# A nanobody against PqqD: design review

The site on PqqD posed a problem of mixed chemistry. It combined strand, helix and loop, with methionines, leucines and aromatic rings lying close to both acidic and basic side chains. Any binder covering such a surface has to bury the nonpolar groups while repaying the polar ones for the water they lose.

The target was PqqD, a bacterial pyrroloquinoline quinone biosynthesis protein, and the binder was a 120-residue nanobody. All structures and binding effects described here were computed, and none was measured.

Target sequence: MKCLQRNPDIVWRHEKRREQEILKALEGGEDVSDRGSVILIISGMMHQLNLVGGAVWDLCDGSRTLDQIVDEMARDFDVEREILREDVEEFVNDLVERGWLAHV

Starting nanobody: EVQLVESGGGLVQAGGSLRLSCAASGFLLSINNNYWYRQAPGKEREWVAAITNGGSIGYADSVKGRFTISRDNSKNTVYLQMNSLKPEDTAVYYCNVQKRMSKFTYQLYWGQGTQVTVSS

Computed backbone of the complex, before any changes:
Amino acid sequence: MKCLQRNPDIVWRHEKRREQEILKALEGGEDVSDRGSVILIISGMMHQLNLVGGAVWDLCDGSRTLDQIVDEMARDFDVEREILREDVEEFVNDLVERGWLAHV
Amino acid sequence: EVQLVESGGGLVQAGGSLRLSCAASGFLLSINNNYWYRQAPGKEREWVAAITNGGSIGYADSVKGRFTISRDNSKNTVYLQMNSLKPEDTAVYYCNVQKRMSKFTYQLYWGQGTQVTVSS
Repeated sequence: MKCLQRNPDIVWRHEKRREQEILKALEGGEDVSDRGSVILIISGMMHQLNLVGGAVWDLCDGSRTLDQIVDEMARDFDVEREILREDVEEFVNDLVERGWLAHV
Repeated sequence: EVQLVESGGGLVQAGGSLRLSCAASGFLLSINNNYWYRQAPGKEREWVAAITNGGSIGYADSVKGRFTISRDNSKNTVYLQMNSLKPEDTAVYYCNVQKRMSKFTYQLYWGQGTQVTVSS
């Protein structure tokens, strides 16, 4: 099975202060579905990944298959594994199509 | 070409009011998430208010009860009504649009900013 790797030419950062604010809002019951702390700079444009997308992105270091990523995330997300897998697969397929991730 | 143009900033005394506008061209605000941010000198840019594509509204604790975000879809414009202004509200205010690219990814657009100065 192939592993997933971020395109190394993409500049990105994980904004830790923003992540803490989002997690606090989530604990308070706010809808944070459109928020995220991972920012990509691609062709001079700023892109934001939401919490799920950012978590996937963090794990795409070339050492994990899709299922391994889902297994790790299932420990931290309160959601059925198969539902999580569908979301992760959809995200990965979209980003591979864009060239932001690659199978390795 | 996508443009966001803020206006309505200025100098006002504490306790006063201002209404900021963010006019968009090149895309529709109504189908995207819309935010106001502000940045005071020497500080990081901070979130102030949001209105989502579904119409949900949120505010930072520091402005709740004083600021109101709204959107006029016919004018493709988002507003920030700022009442009971304090010197601590002094900042450059930025319009930000979060355009949904997919279920998990968004493209961010920023305006040039408008200065708000609240004198004591």

Residues are numbered sequentially along each chain, with no antibody numbering scheme. A script chose the swaps, and each variant was built on and compared with the current lead, the best design up to that point. The first lead was the starting nanobody, which could not be placed reliably on the target.

## The binder's CDR3 loop

In silico, the Gln98Lys/Phe104Leu variant's affinity declined relative to the starting design. It added a positive charge to CDR3 and replaced an aromatic ring with a smaller aliphatic group. Neither design had a dependable binding mode, so contacts could not explain the decline.

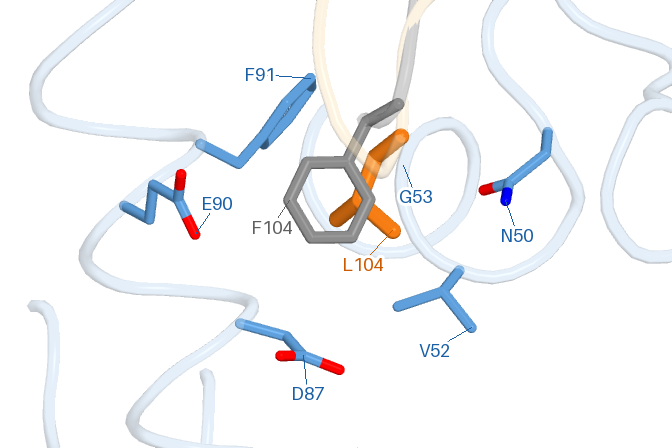
Phe104Leu is shown near target Asn50, Val52, Asp87 and Phe91, with the old side chain gray, the new one orange and target residues blue. Each close-up shows one of several predicted models, with close polar atoms joined by dashes; some don't hold up in repeat predictions, and the text doesn't count them.

Against the target, the Met101Trp variant was predicted to perform worse than the current lead. A bulky, rigid indole replaced a flexible CDR3 side chain, but the docking remained too uncertain to suggest a cause.

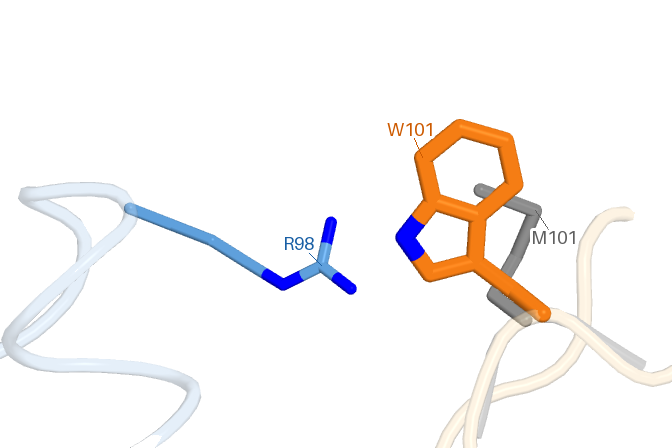
Met101Trp is shown with target Arg98.

Given Thr105Leu, the model expected greatly improved binding. The nanobody now took up a well-defined position, with its Leu105 resting against target Leu49 and Trp100. Threonine is short, polar and branched at the beta carbon, whereas leucine carries a nonpolar fork farther from the backbone. That reach probably let it cover this hydrophobic patch and anchor the loop. The variant became the current lead.

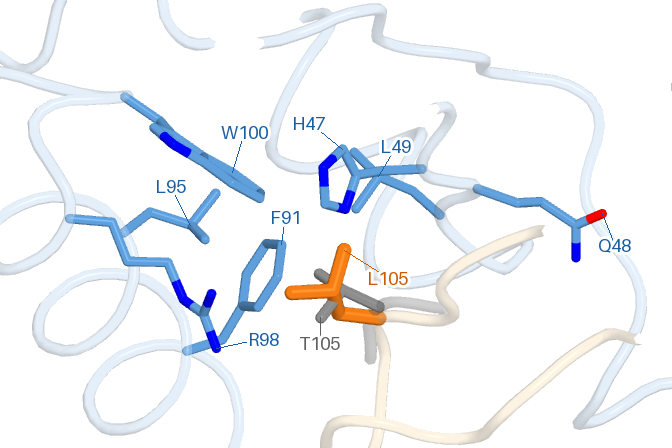
Thr105Leu is shown among target residues including Leu49, Phe91, Leu95 and Trp100.

## CDR1 and the middle of CDR3

The computed affinity of Asn33His/Lys103Gln fell far below that of the current lead. In the lead, binder Asn33 in CDR1 hydrogen-bonded to target Asp34. Binder Lys103 lay against target Asp87 in a salt bridge and also made a backbone hydrogen bond with target Asn50. The variant lost its reliable placement altogether. Neutral glutamine cannot form that salt bridge, which may have mattered, but the histidine could also have been responsible.

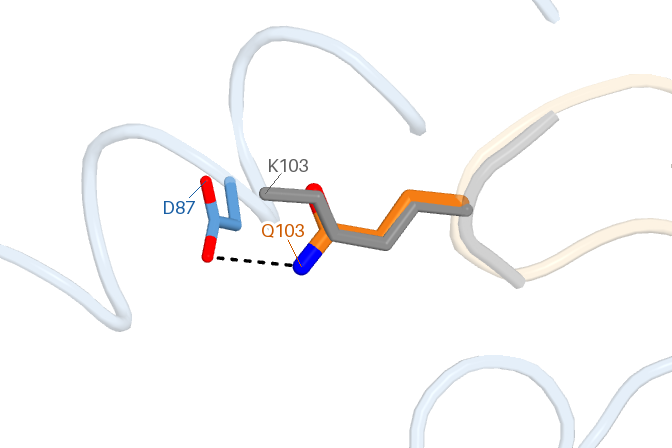
Lys103Gln is shown with target Asp87.

Phe104Leu/Tyr106Arg was predicted to perform far worse than the current lead. Binder Phe104 had been nestled among target Asn50, Val52, Gly53, Asp87 and Phe91. Binder Tyr106 had leaned on target Asp34 and hydrogen-bonded to the backbone of target Ser33. Their main chains had paired with target Asn50 and Gln48, respectively. With both rings gone, no dependable complex emerged, even though arginine might have seemed a good partner for Asp34. The cost could not be divided between the swaps.

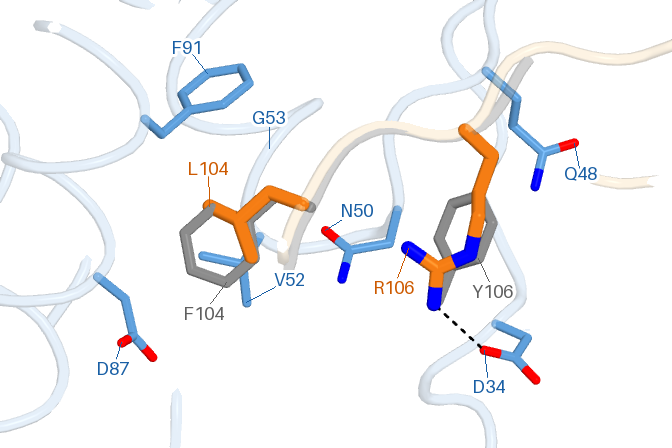
Phe104Leu and Tyr106Arg are shown with target residues including Asp34, Gln48, Asn50 and Phe91.

With Met101Trp, this time on the Leu105 background, the model expected sharply diminished binding. Binder Met101 had made no persistent contact with the target, yet the tryptophan variant could not be docked with confidence. Lost contacts therefore offered no explanation. The large ring may have disturbed the shape of the loop.

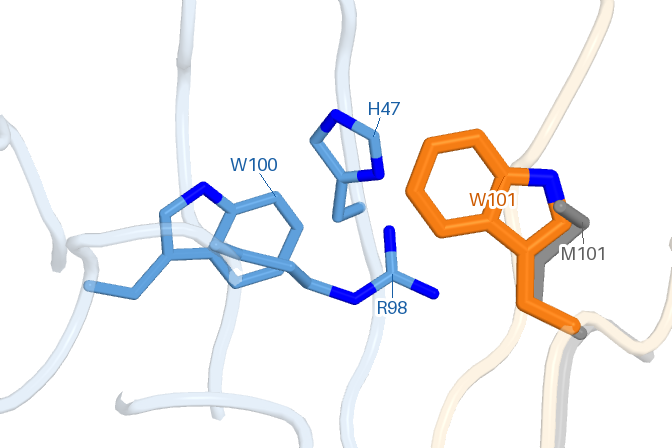
Met101Trp is shown with target His47, Arg98 and Trp100.

## The target's strand and its neighbors

In silico, the Gln107Asp variant's affinity improved over the current lead. Binder Gln107 had rested against target Met45 and His47, while the aspartate formed a hydrogen bond to His47. A short carboxylate is a good acceptor for an imidazole NH, so a directed polar interaction plausibly served better here than simple contact. The swap was carried forward.

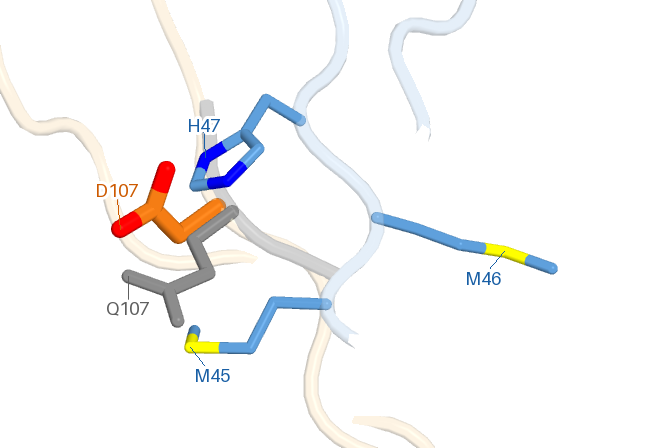
Gln107Asp is shown beside target Met45, Met46 and His47.

Against the target, Lys103Arg/Tyr106Phe was predicted to outperform the current lead. Binder Arg103 kept the lysine's interactions, including the salt bridge to target Asp87. Binder Phe106 gave up the tyrosine's hydrogen bond to target Ser33, but still lay against target Asp34 and paired with the backbone of target Gln48.

Nearby, binder Gln98 gained a hydrogen bond to target Gln48, and binder Arg100 gained a salt bridge to target Asp34. The benefit may have come from this rearranged polar network, although neither swap was tested alone. Both were kept in the new lead.

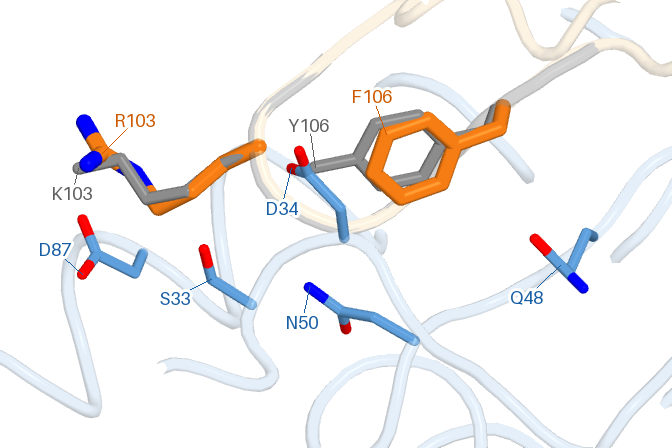
Tyr106Phe and Lys103Arg are shown with target Ser33, Asp34, Gln48, Asn50 and Asp87.

Given Leu105Ile/Leu108Lys, the model expected much weaker binding. Binder Ile105 still touched target Trp100 but met target Arg98 in place of Leu49. Binder Lys108 kept the backbone pairing with target Met46 and the contact with target Gln48, but lost the leucine's packing against Met46 and brought a positive charge close to target Arg18.

The changes spread: binder Asn33 lost its bond to target Asp34, and binder Phe104 moved off target Gly53 and toward Glu90. Poorer hydrophobic fit and charge repulsion were both plausible causes, and this variant could not separate them.

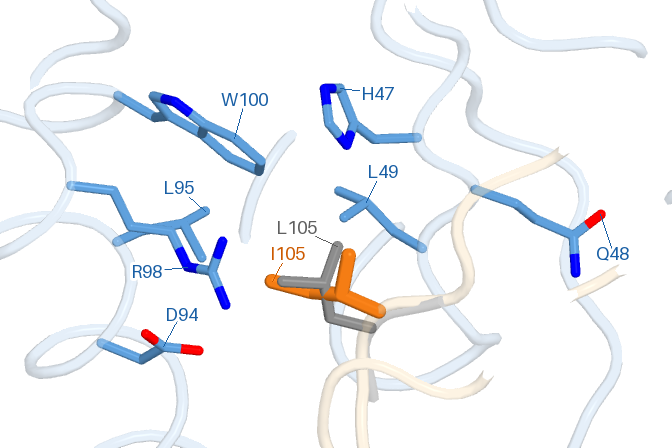
Leu105Ile is shown among target residues including Leu49, Arg98 and Trp100.

## Between the helical face and the strand

The computed affinity of Ser102Asp declined relative to the current lead. Binder Ser102 had only grazed target Asp94, and the swap placed a second carboxylate close to that acid. Repulsion was the likely cause, suggesting that even a marginal position had to respect the local charge.

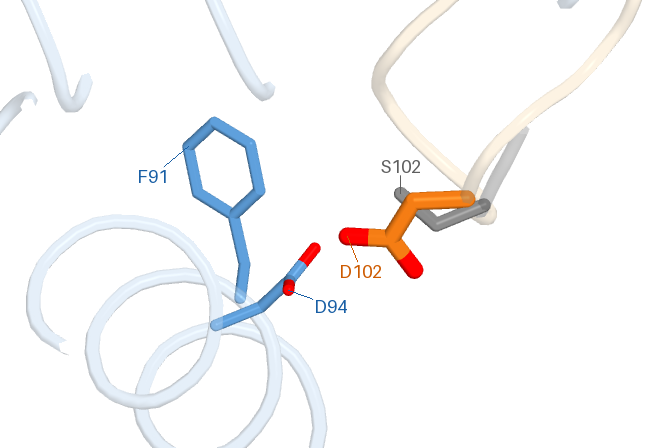
Ser102Asp is shown with target Phe91 and Asp94.

Phe106Leu was predicted to perform far worse than the current lead. The leucine retained both the contact with target Asp34 and the backbone pairing with target Gln48. However, binder Gln98 lost its hydrogen bonds to Gln48 and to the Asp34 backbone, while binder Arg100 gained one to the backbone of target Ser33. A flat ring at binder position 106 may have supported the surrounding polar groups in a way that leucine could not.

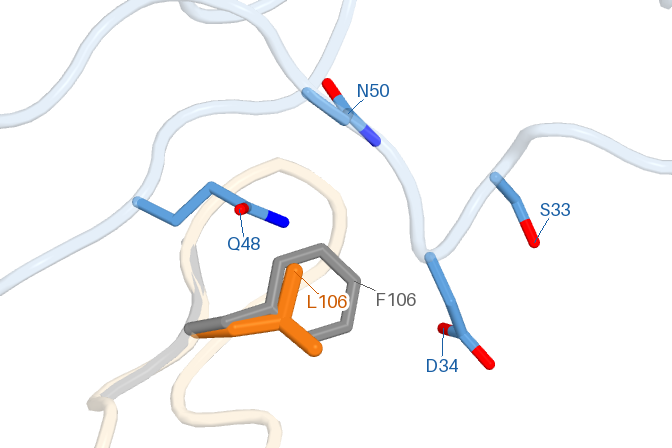
Phe106Leu is shown with target Ser33, Asp34, Gln48 and Asn50.

With Leu105Gln, the model expected essentially unaltered binding. The glutamine reached target Leu49 and Trp100, as leucine had, and added a hydrogen bond to target Arg98. Its similar reach apparently preserved the fit, and the new bond may have offset the cost of putting an amide on a nonpolar patch. The lead kept its leucine.

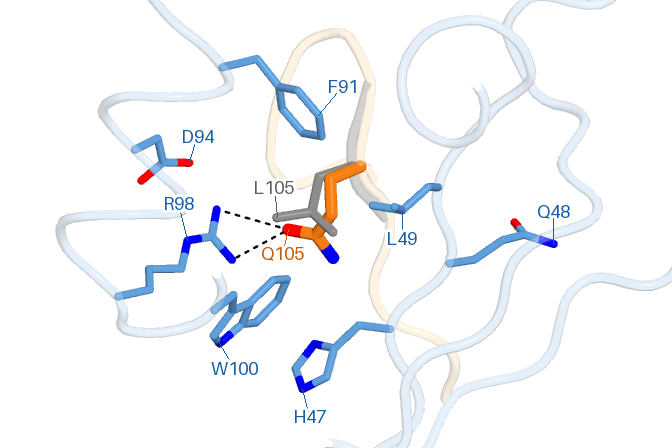
Leu105Gln is shown among target residues including Leu49, Arg98 and Trp100.

In silico, the Phe104Ile variant's affinity dropped below that of the current lead. The isoleucine kept the backbone pairing with target Asn50 and still touched Asn50, Gly53 and Phe91, but no longer reached target Val52 or Asp87. Binder Arg103 also lost its close packing against Asp87. The smaller side chain probably left part of this broad recess unfilled.

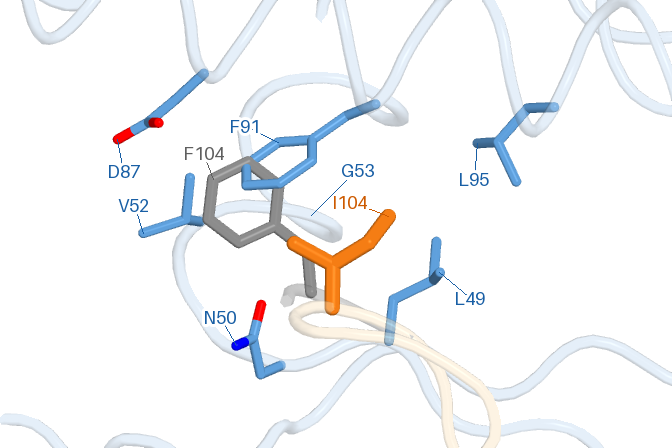
Phe104Ile is shown among target residues including Asn50, Val52, Gly53, Asp87 and Phe91.

Against the target, Leu108Met was predicted to perform far worse than the current lead. Both residues paired with the backbone of target Met46 and lay against Met46 and Gln48, so the contacts did not explain the loss. Methionine's greater flexibility or different shape may have been costly.

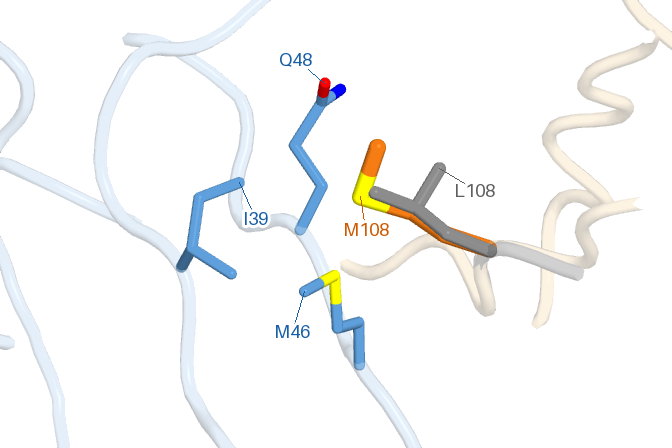
Leu108Met is shown with target Ile39, Met46 and Gln48.

Given Leu105Tyr, the model expected diminished binding. The tyrosine kept the contacts with target Leu49 and Trp100, extended to target Phe91, and hydrogen-bonded to target Asp94 and Arg98. Meanwhile, binder Arg103 lost its packing against target Asp87. The larger ring may have nudged the loop out of position at a cost that its added interactions did not repay.

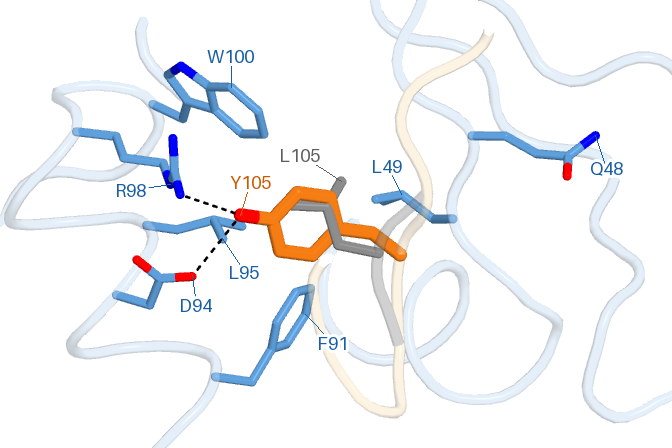
Leu105Tyr is shown among target residues including Leu49, Phe91, Asp94, Arg98 and Trp100.

## Around target Asp34 and Trp100

The computed affinity of Gln98His/Arg100Asn fell far below that of the current lead. Binder His98 kept the hydrogen bond to the backbone of target Asp34 and engaged that residue further, but the glutamine's bond to target Gln48 was gone. Binder Asn100 made no lasting contact where arginine had formed a salt bridge with Asp34. Binder Asn33 and Tyr35 also gained contacts with Asp34, yet these neutral partners apparently did not compensate. Either swap, or both, could have caused the decline.

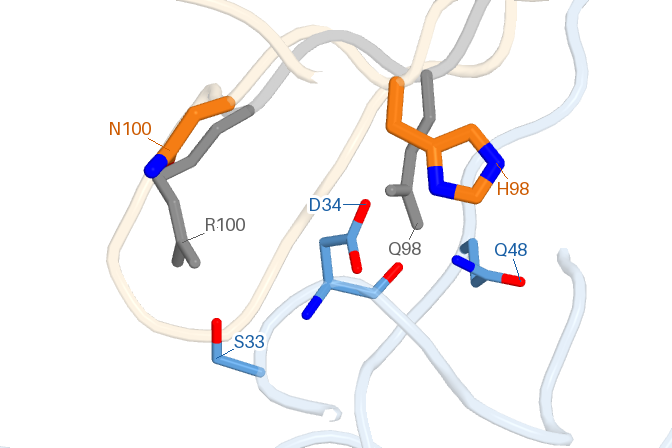
Gln98His and Arg100Asn are shown with target Ser33, Asp34 and Gln48.

Leu105Val was predicted to perform far worse than the current lead. Like isoleucine earlier, valine touched target Arg98 and Trp100 but missed Leu49. Binder Phe104 slipped off target Val52 and Gly53 toward Glu90, and binder Arg103 lost its packing against target Asp87, although binder Ser102 gained a hydrogen bond to target Asp94. Taken with the threonine and isoleucine results, this suggested that beta-branched residues could not reach Leu49 while keeping the loop seated.

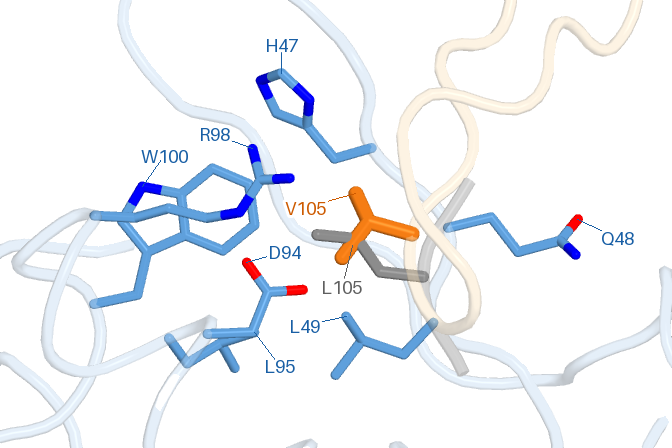
Leu105Val is shown among target residues including Leu49, Leu95, Arg98 and Trp100.

## The assembled interface

The best design overall was Lys103Arg/Thr105Leu/Tyr106Phe/Gln107Asp. Its interface was modelled with confidence, and its predicted binding was far better than that of the starting nanobody.

Final nanobody: EVQLVESGGGLVQAGGSLRLSCAASGFLLSINNNYWYRQAPGKEREWVAAITNGGSIGYADSVKGRFTISRDNSKNTVYLQMNSLKPEDTAVYYCNVQKRMSRFLFDLYWGQGTQVTVSS

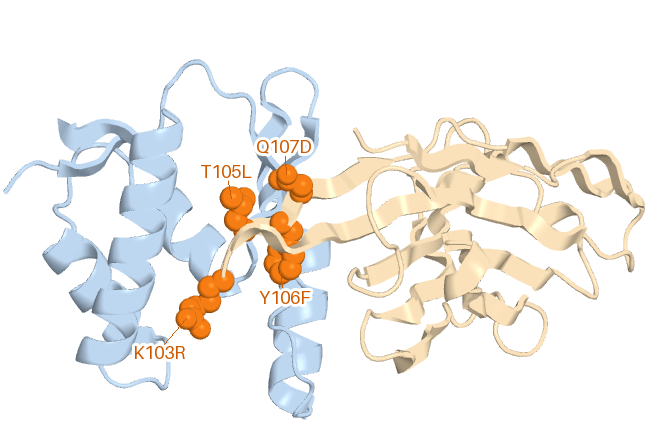
The final complex is shown with the target pale blue, the binder pale orange and the side chains that differ from the start as orange spheres.

## What PqqD asks of a binder

The predictions favored a CDR3 laid along the target's strand, with binder positions 104, 106 and 108 pairing backbone to backbone with target Asn50, Gln48 and Met46. Along that stretch they preferred phenylalanine at 104, beside target Val52 and Phe91, an aromatic ring at 106 and leucine at 108. Binder position 105 needed to reach both target Leu49 and Trp100 without excess bulk, which leucine and glutamine did about equally well.

Around this core, the favored design placed a hydrogen-bond acceptor, Asp107, at target His47. Its Arg103 and Arg100 met target Asp87 and Asp34, and its Gln98 linked target Asp34 and Gln48, though these three were never varied singly. Binder Asn33 also bonded to target Asp34. Binder Tyr109 and framework Trp110 covered target Met45 and Met46, and framework Glu44 paired with target Arg17, but those binder positions went untested.

The predictions disfavored beta-branched residues or tyrosine at binder position 105, aliphatic replacements for the rings at 104 and 106, methionine at 108, tryptophan at 101 and an acid at 102 beside target Asp94. A positive charge at 108, near target Arg18, was also suspect, though it appeared only in a double swap.